Client: The target is small ribosomal subunit protein bS20.

Target sequence: MANHKSAEKRHRQSKIRNARNTHIRSTMRSYVKKLRLAIADGDVETAKSLLEKTVPYIDKAATKGVIHKATASRKIGRLTKLVSQAEAAK

Starting binder: PGYIGFITLFKGAMDGSEELVETIADIGIENPRKFEMAVRNIVENSDDRKLLKVVEKVIERQLEKDISEELREMLEELLRLVREKIASQ

The two are predicted to dock like this:
């Protein structure tokens, strides 16, 4: 009987964390998709502007434990390189 | 030309990013004319087997999706061209 209230609290807090993590992941994917779409359209200025917003958000996702820090570093490096390549192709 | 952005994305995916491959597949379905132009340009102008394999993979991903019959026919023709170019290497 005593464990029933503790289990209910853990379940409720797990639901809150899952919703937060889903939102963070979805927002990060949206930024990355918009950035890559700007590259596909040849809009390097928009891609650079989006990179400036996307990088801190990926770092935030790692700080909150949504993605591993090594994964975040790899994503940032690849996106930065991609934008540089888009600028050089112009 | 307006398809150069797609070529940049294809080249970026040569590092093995599966996420980028999926993104190119989705963006290409949303802009099939520029996608087709980019693929034809790569097939005509590149002997880079690794780049051609990225293009093949993207098209294979697109064909797995729920797409119009018109788009499916275009993608199947492009896939044939890419595979022929790969085989000639």
């Amino acid at each position: 009987m005593a464990n029933h209230k503790s289990a209910e609290k853990r379940h409720r807090q797990s639901k809150i964390r899952n919703a937060r993590n889903t939102h963070i992941r979805s927002t990060m994917r949206s930024y990355v998709k918009k950035l890559r779409l700007a590259i596909a359209d040849g809009d390097v200025e928009t891609a650079k502007s989006l990179l400036e917003k996307t990088v801190p958000y990926i770092d935030k996702a790692a700080t909150k434990g949504v993605i591993h820090k090594a994964t975040a570093s790899r994503k940032i490096g690849r996106l930065t390189k991609l934008v540089s390549q888009a600028e050089a192709a112009k | 030309p307006g398809y150069i952005g797609f070529i940049t994305l294809f080249k970026g995916a040569m590092d093995g990013s599966e996420e980028l491959v999926e993104t190119i597949a989705d963006i290409g379905i949303e802009n099939p004319r520029k996608f087709e132009m980019a693929v034809r340009n790569i097939v005509e102008n590149s002997d880079d087997r690794k780049l051609l394999k990225v293009v093949e993979k993207v098209i294979e991903r697109q064909l797995e999706k729920d797409i119009s019959e018109e788009l499916r026919e275009m993608l199947e023709e492009l896939l044939r061209l890419v595979r022929e170019k790969i085989a000639s290497q």

Consultant: All structures and binding effects here are model predictions, and experiments might show something different.

Client: The binder's Glu19 forms salt bridges with the target's Arg36 and Lys75, while its loop residue Asn31 makes no lasting contact. Does E19A+N31D impair binding?

Consultant: Yes, predicted binding is badly impaired, and the mutant has no reliable placement on the target. Losing the salt bridges is a plausible cause, but this mutant cannot separate the two replacements.

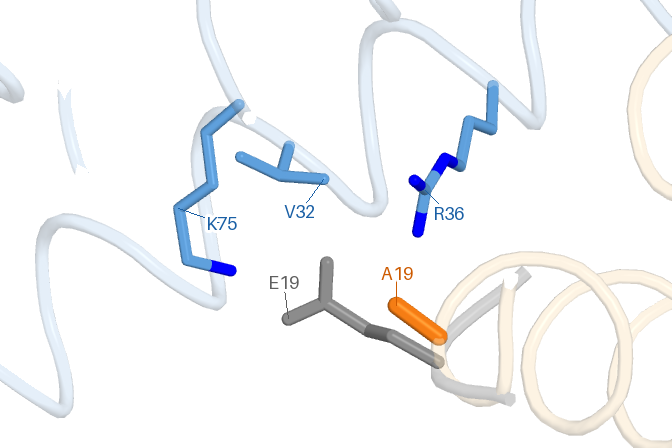
E19A laid onto the parent's pose near the target's Val32, Arg36 and Lys75, with the old side chain gray, the new one orange and target residues blue. Here and below, any dashes link polar atoms that lie close in one sampled model; the text counts only contacts that most of the models share.

Client: Lys34, in the binder's third helix, has no steady partner on the target. Is K34I harmful or helpful?

Consultant: Very harmful in the prediction, with no dependable binding pose. The contacts don't explain why.

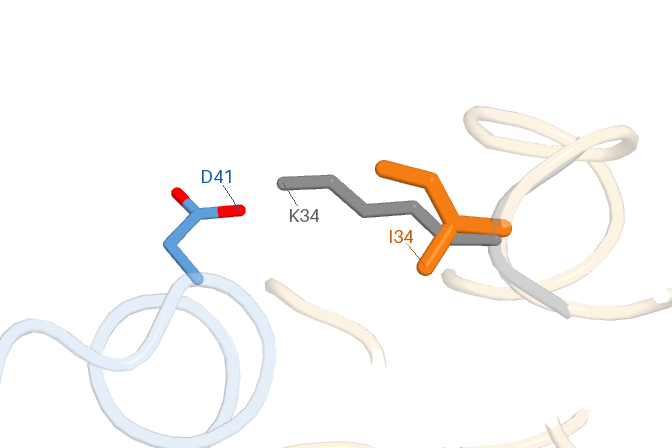
K34I overlaid on the parent's pose, with the target's Asp41.

Client: The binder's loop residue Gly16 just grazes the target's Arg78. Following G16Q, how does it compare with the parent sequence?

Consultant: It is predicted to bind far worse, and its placement is uncertain. The loop may need a backbone shape that glycine adopts more easily.

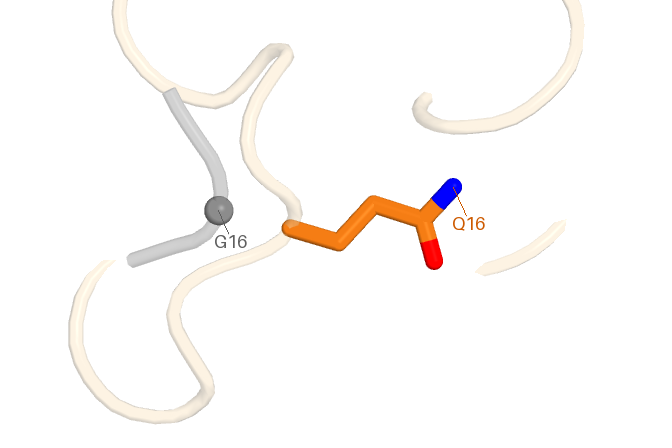
G16Q overlaid on the parent's pose, with no target residue close enough to draw.

Client: Leu9, in the binder's first helix, sits against the target's Ile39, Ala40 and Leu82. What verdict would you give L9F?

Consultant: Strongly unfavourable; modelled binding falls and no convincing pose emerges. Phenylalanine is also hydrophobic, so this patch probably selects for size and shape too.

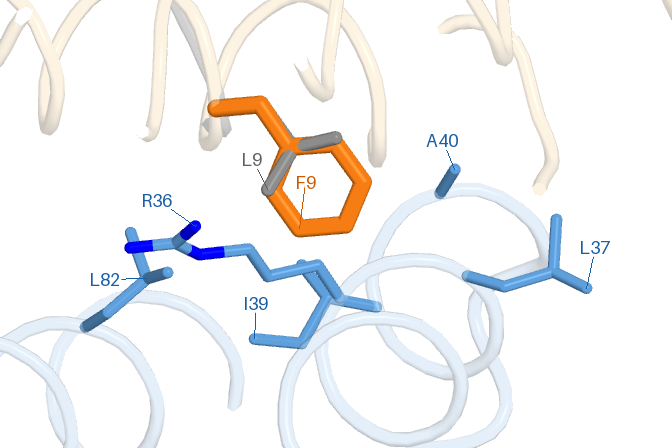
L9F on the parent's pose, among the target's Arg36, Leu37, Ile39, Ala40 and Leu82.

Client: Identify the impact of E19A alone, at the binder's link to the target's Arg36 and Lys75.

Consultant: Predicted binding strength decreases sharply, again without a reliable pose. This replacement suffices for the loss, presumably because alanine cannot pair with either positive charge.

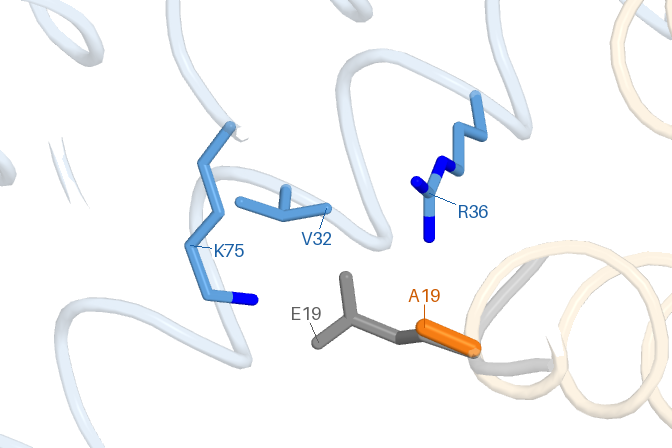
E19A on the parent's pose, beside the target's Val32, Arg36 and Lys75.

Client: Does E19R, at that same salt-bridging position, impair binding?

Consultant: Yes, severely, and the model cannot place the mutant with confidence. Arginine would bring positive charge toward two positive target residues. With alanine also failing, the acid appears to be what matters.

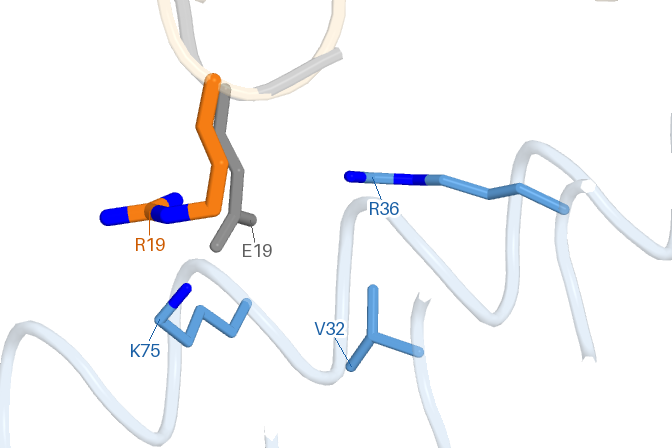
E19R on the parent's pose, beside the target's Val32, Arg36 and Lys75.

Client: The binder's Gly2 brushes the target's Ala40, and its Thr8 rests on Ile39, Gln85 and Ala86. Is G2P+T8I harmful or helpful?

Consultant: Helpful, by prediction, and it becomes the parent sequence. Pro2 still only brushes Ala40, while Ile8 keeps Gln85 and Ala86 but leaves Ile39. The binder's Phe6 now meets the target's Ala40, and Leu9 reaches Arg36. A stiffer terminus or a more hydrophobic helix face could improve seating, but neither replacement is isolated.

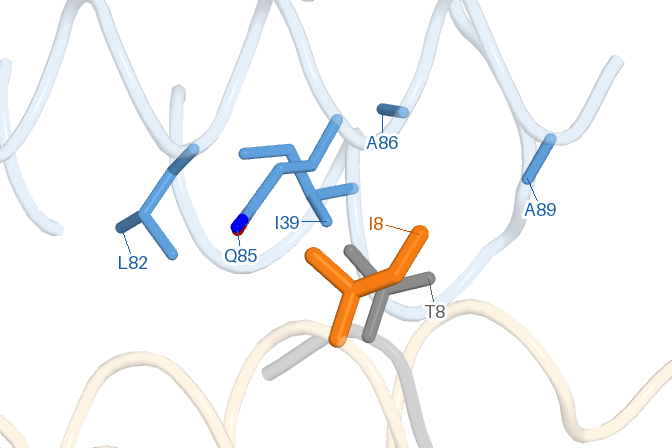
T8I with the target's Ile39, Leu82, Gln85, Ala86 and Ala89.

Client: The binder's Ile4 skims the target's Ala89, and its Leu9 now contacts Arg36, Ile39, Ala40 and Leu82. Following I4L+L9K, how does binding compare?

Consultant: It is predicted to be far worse than for the parent sequence, with no settled pose. Lysine would put charge into a largely hydrophobic patch, although I4L may contribute.

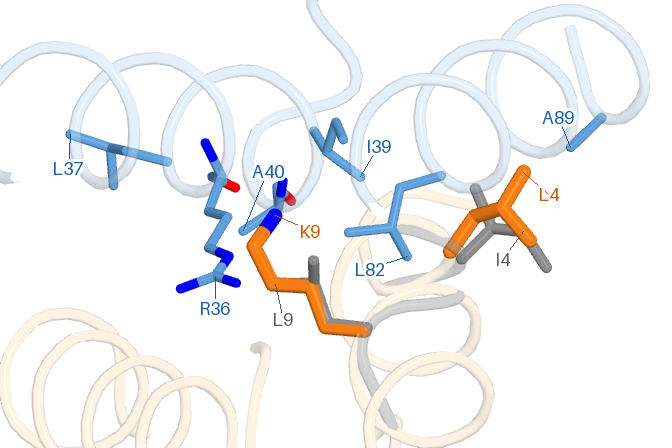
L9K and I4L on the parent's pose, with the target's Arg36, Leu37, Ile39, Ala40, Leu82 and Ala89.

Client: The binder's Asp15 makes a backbone hydrogen bond with the target's Arg78, and Ile4 lies lightly against Ala89. What is your verdict on I4F+D15H?

Consultant: Strongly unfavourable; computed binding drops and the pose is unreliable. Removing an acid near arginine or adding a bulky ring could each be responsible.

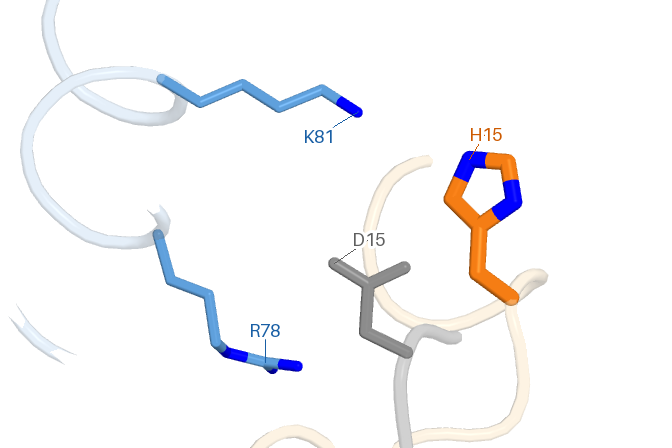
D15H near the target's Arg78 and Lys81.

Client: The binder's Asn31 now makes glancing contact with the target's Asp41. Identify the impact of N31R.

Consultant: Predicted binding strength increases, and the replacement joins the parent sequence. Arg31 lies against the target's Leu37 and forms a salt bridge with Asp41. Its long chain and positive tip seem well matched to a hydrophobic residue beside an acid.

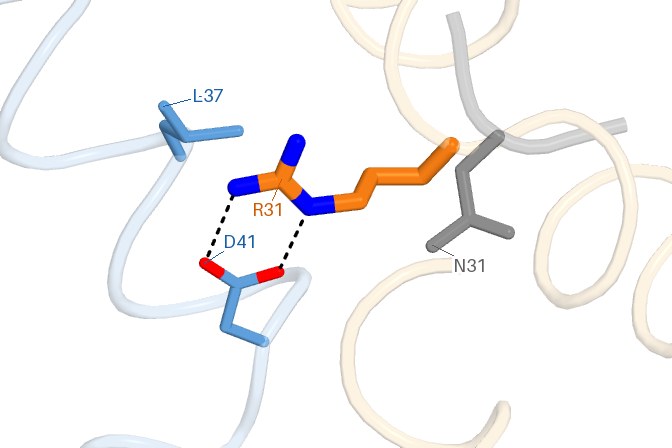
N31R with the target's Leu37 and Asp41.

Client: Gly5, in the binder's first helix, only just meets the target's Ile39 and Ala40. Does G5I impair binding?

Consultant: Yes, heavily, in the model, which finds no trustworthy pose. The helix probably approaches too closely here to leave room for isoleucine.

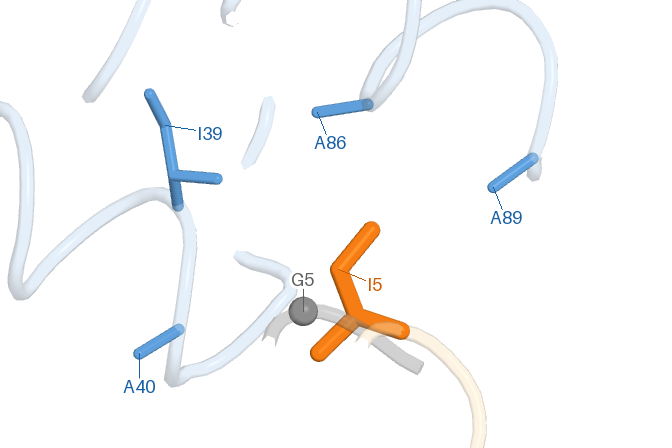
G5I with the target's Ile39, Ala40, Ala86 and Ala89.

Client: Ile27, in the binder's second helix, presses on the target's Arg36 and Leu37. Is I27L harmful or helpful?

Consultant: Harmful, according to the prediction. Leu27 keeps both partners, but the binder loses packing between its Asp15 and the target's Arg78, and between its Arg31 and Leu37. The different branching may shift how the binder sits.

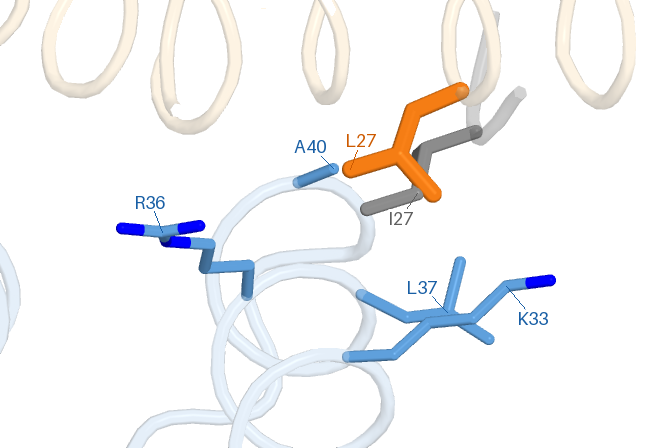
I27L with the target's Lys33, Arg36, Leu37 and Ala40.

Client: The binder's Phe6 leans on the target's Ala40. Following F6Y, how does it compare with the parent sequence?

Consultant: It is expected to bind worse. Tyr6 still touches Ala40, so the contacts offer no explanation; the added hydroxyl may be poorly accommodated.

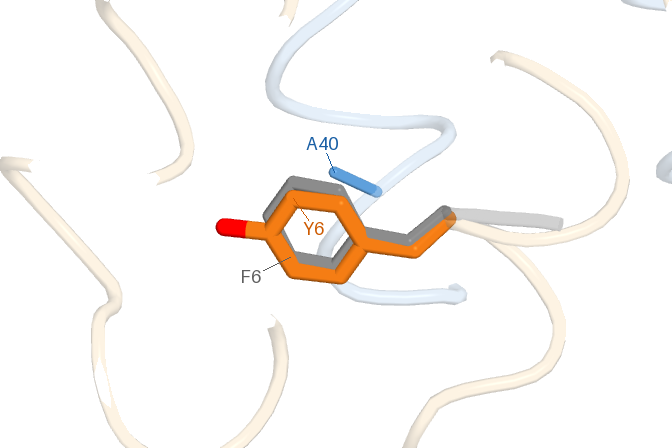
F6Y beside the target's Ala40.

Client: The binder's Glu30 forms a salt bridge with the target's Lys33. What verdict would you give E30M?

Consultant: Neutral; predicted binding is about flat, and the parent sequence stays. Met30 trades the bridge for contact with the target's Leu37, while the binder's Asp15 stops packing against Arg78. The new hydrophobic contact may offset those losses.

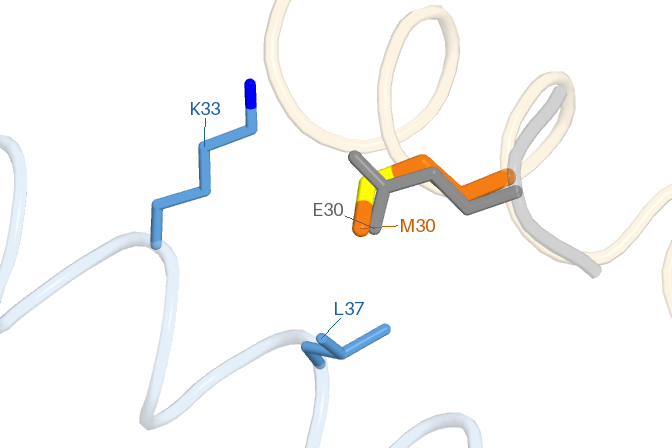
E30M with the target's Lys33 and Leu37.

Client: The binder's Gly5 skirts the target's Ile39 and Ala40, and its Ile27 contacts Arg36 and Leu37. Identify the impact of G5L+I27L.

Consultant: Computed binding strength decreases steeply, leaving no credible pose. I27L alone costs less, which suggests that bulk at position 5 adds to the damage, consistent with G5I.

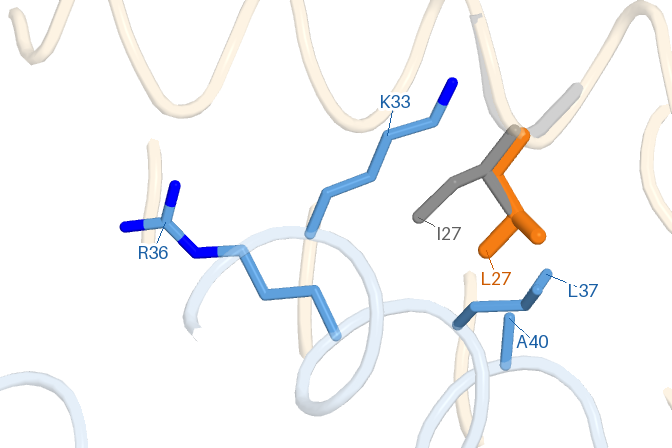
I27L on the parent's pose, with the target's Lys33, Arg36, Leu37 and Ala40.

Client: Back at the binder's Leu9, nestled among the target's Arg36, Ile39, Ala40 and Leu82, does L9R impair binding?

Consultant: Yes, predicted binding collapses and the placement is uncertain. Arginine is long and charged, and would sit beside the target's own Arg36. Taken with the phenylalanine and lysine mutants, this suggests a site fitted closely to leucine.

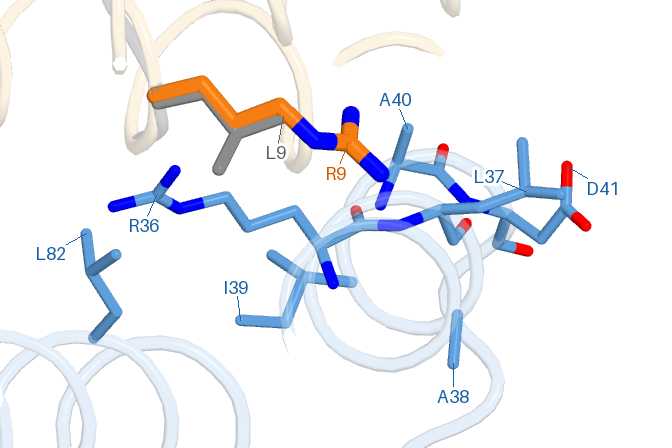
L9R on the parent's pose, with the target's Arg36 through Asp41 and Leu82.

Client: Thr23, in the binder's second helix, touches and hydrogen-bonds to the target's Arg36. Is T23D harmful or helpful?

Consultant: It is predicted to be helpful and enters the parent sequence. Asp23 forms salt bridges with the target's Arg29 and Arg36 and lies against Lys33 and Arg36. The binder's Glu19 also gains a bridge to Arg29, and its Asp26 meets Lys33, though Glu30 loses its bridge there. Another acid likely suits this cluster of positive charge.

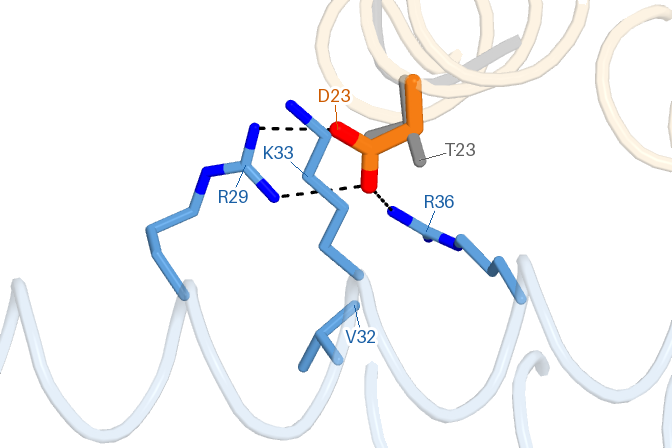
T23D with the target's Arg29, Val32, Lys33 and Arg36.

Client: The binder's Ile4 grazes the target's Ala89, while its Arg31 contacts Leu37 and bridges to Asp41. Following I4A+R31L, how does binding compare?

Consultant: Modelled binding is comparable, so the parent sequence is kept. Ala4 makes no lasting contact, and Leu31 rests on the target's Leu37, Ala40 and Asp41. The binder's Lys34 takes up a salt bridge with Asp41, perhaps compensating for the lost arginine.

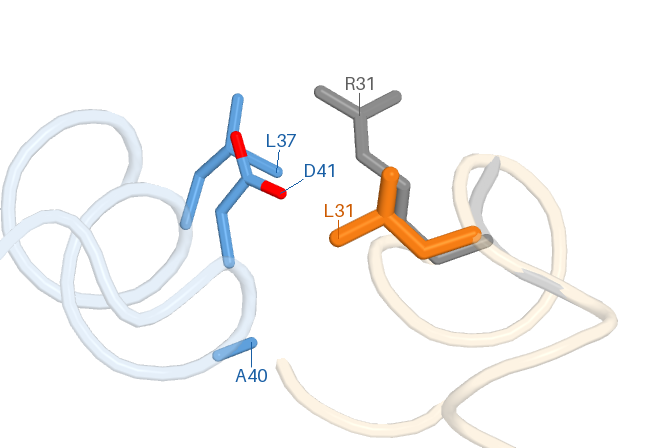
R31L with the target's Leu37, Ala40 and Asp41.

Client: The binder's Pro2 has only fleeting contact with the target's Ala40. What is your verdict on P2F?

Consultant: Neutral; predicted binding is roughly flat, and the replacement is not kept. Phe2 scarcely reaches Ala40 either, though the binder's Lys34 gains a salt bridge with the target's Asp41. Position 2 seems peripheral.

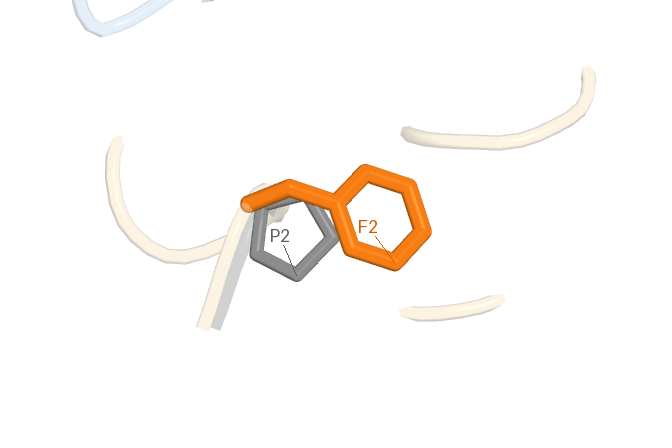
P2F, with no target residue close enough to draw.

Client: Which design comes out best overall?

Consultant: The one carrying G2P+T8I+N31R+T23D. It is predicted to bind far better than the starting binder, with a confidently modelled interface.

Final sequence: PPYIGFIILFKGAMDGSEELVEDIADIGIERPRKFEMAVRNIVENSDDRKLLKVVEKVIERQLEKDISEELREMLEELLRLVREKIASQ

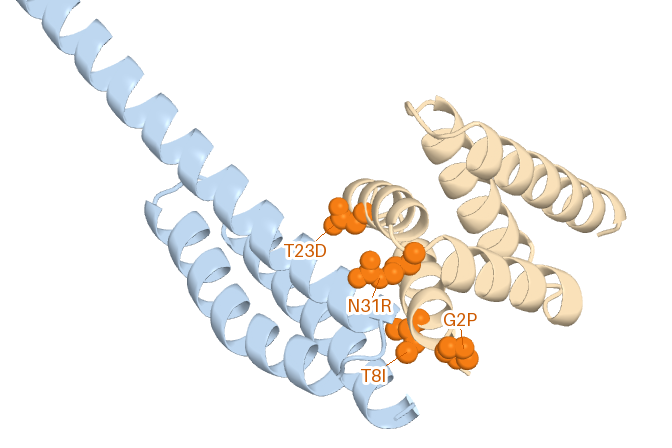
The final complex, with the target pale blue, the binder pale orange and side chains that differ from the start as orange spheres.

Client: What does this target want from a binder?

Consultant: The predictions favor acids at binder positions 19, 23 and 26, facing the target's Arg29, Lys33, Arg36 and Lys75. They also favor a closely fitted hydrophobic surface: the binder's Leu9 against the target's Ile39, Ala40 and Leu82, its Phe6 on Ala40, Ile8 on Gln85 and Ala86, Leu20 on Arg36, and Ile27 on Arg36 and Leu37. At binder position 31, a long side chain reaching the target's Leu37 is favored, with Arg31 or Lys34 supplying positive charge near Asp41.

Positions 2 and 30 look more tolerant. The predictions argue against removing the acid at 19, putting a ring or positive charge at 9, enlarging Gly5 or Gly16, or replacing Lys34 with isoleucine. Even the conservative F6Y and I27L lower predicted binding.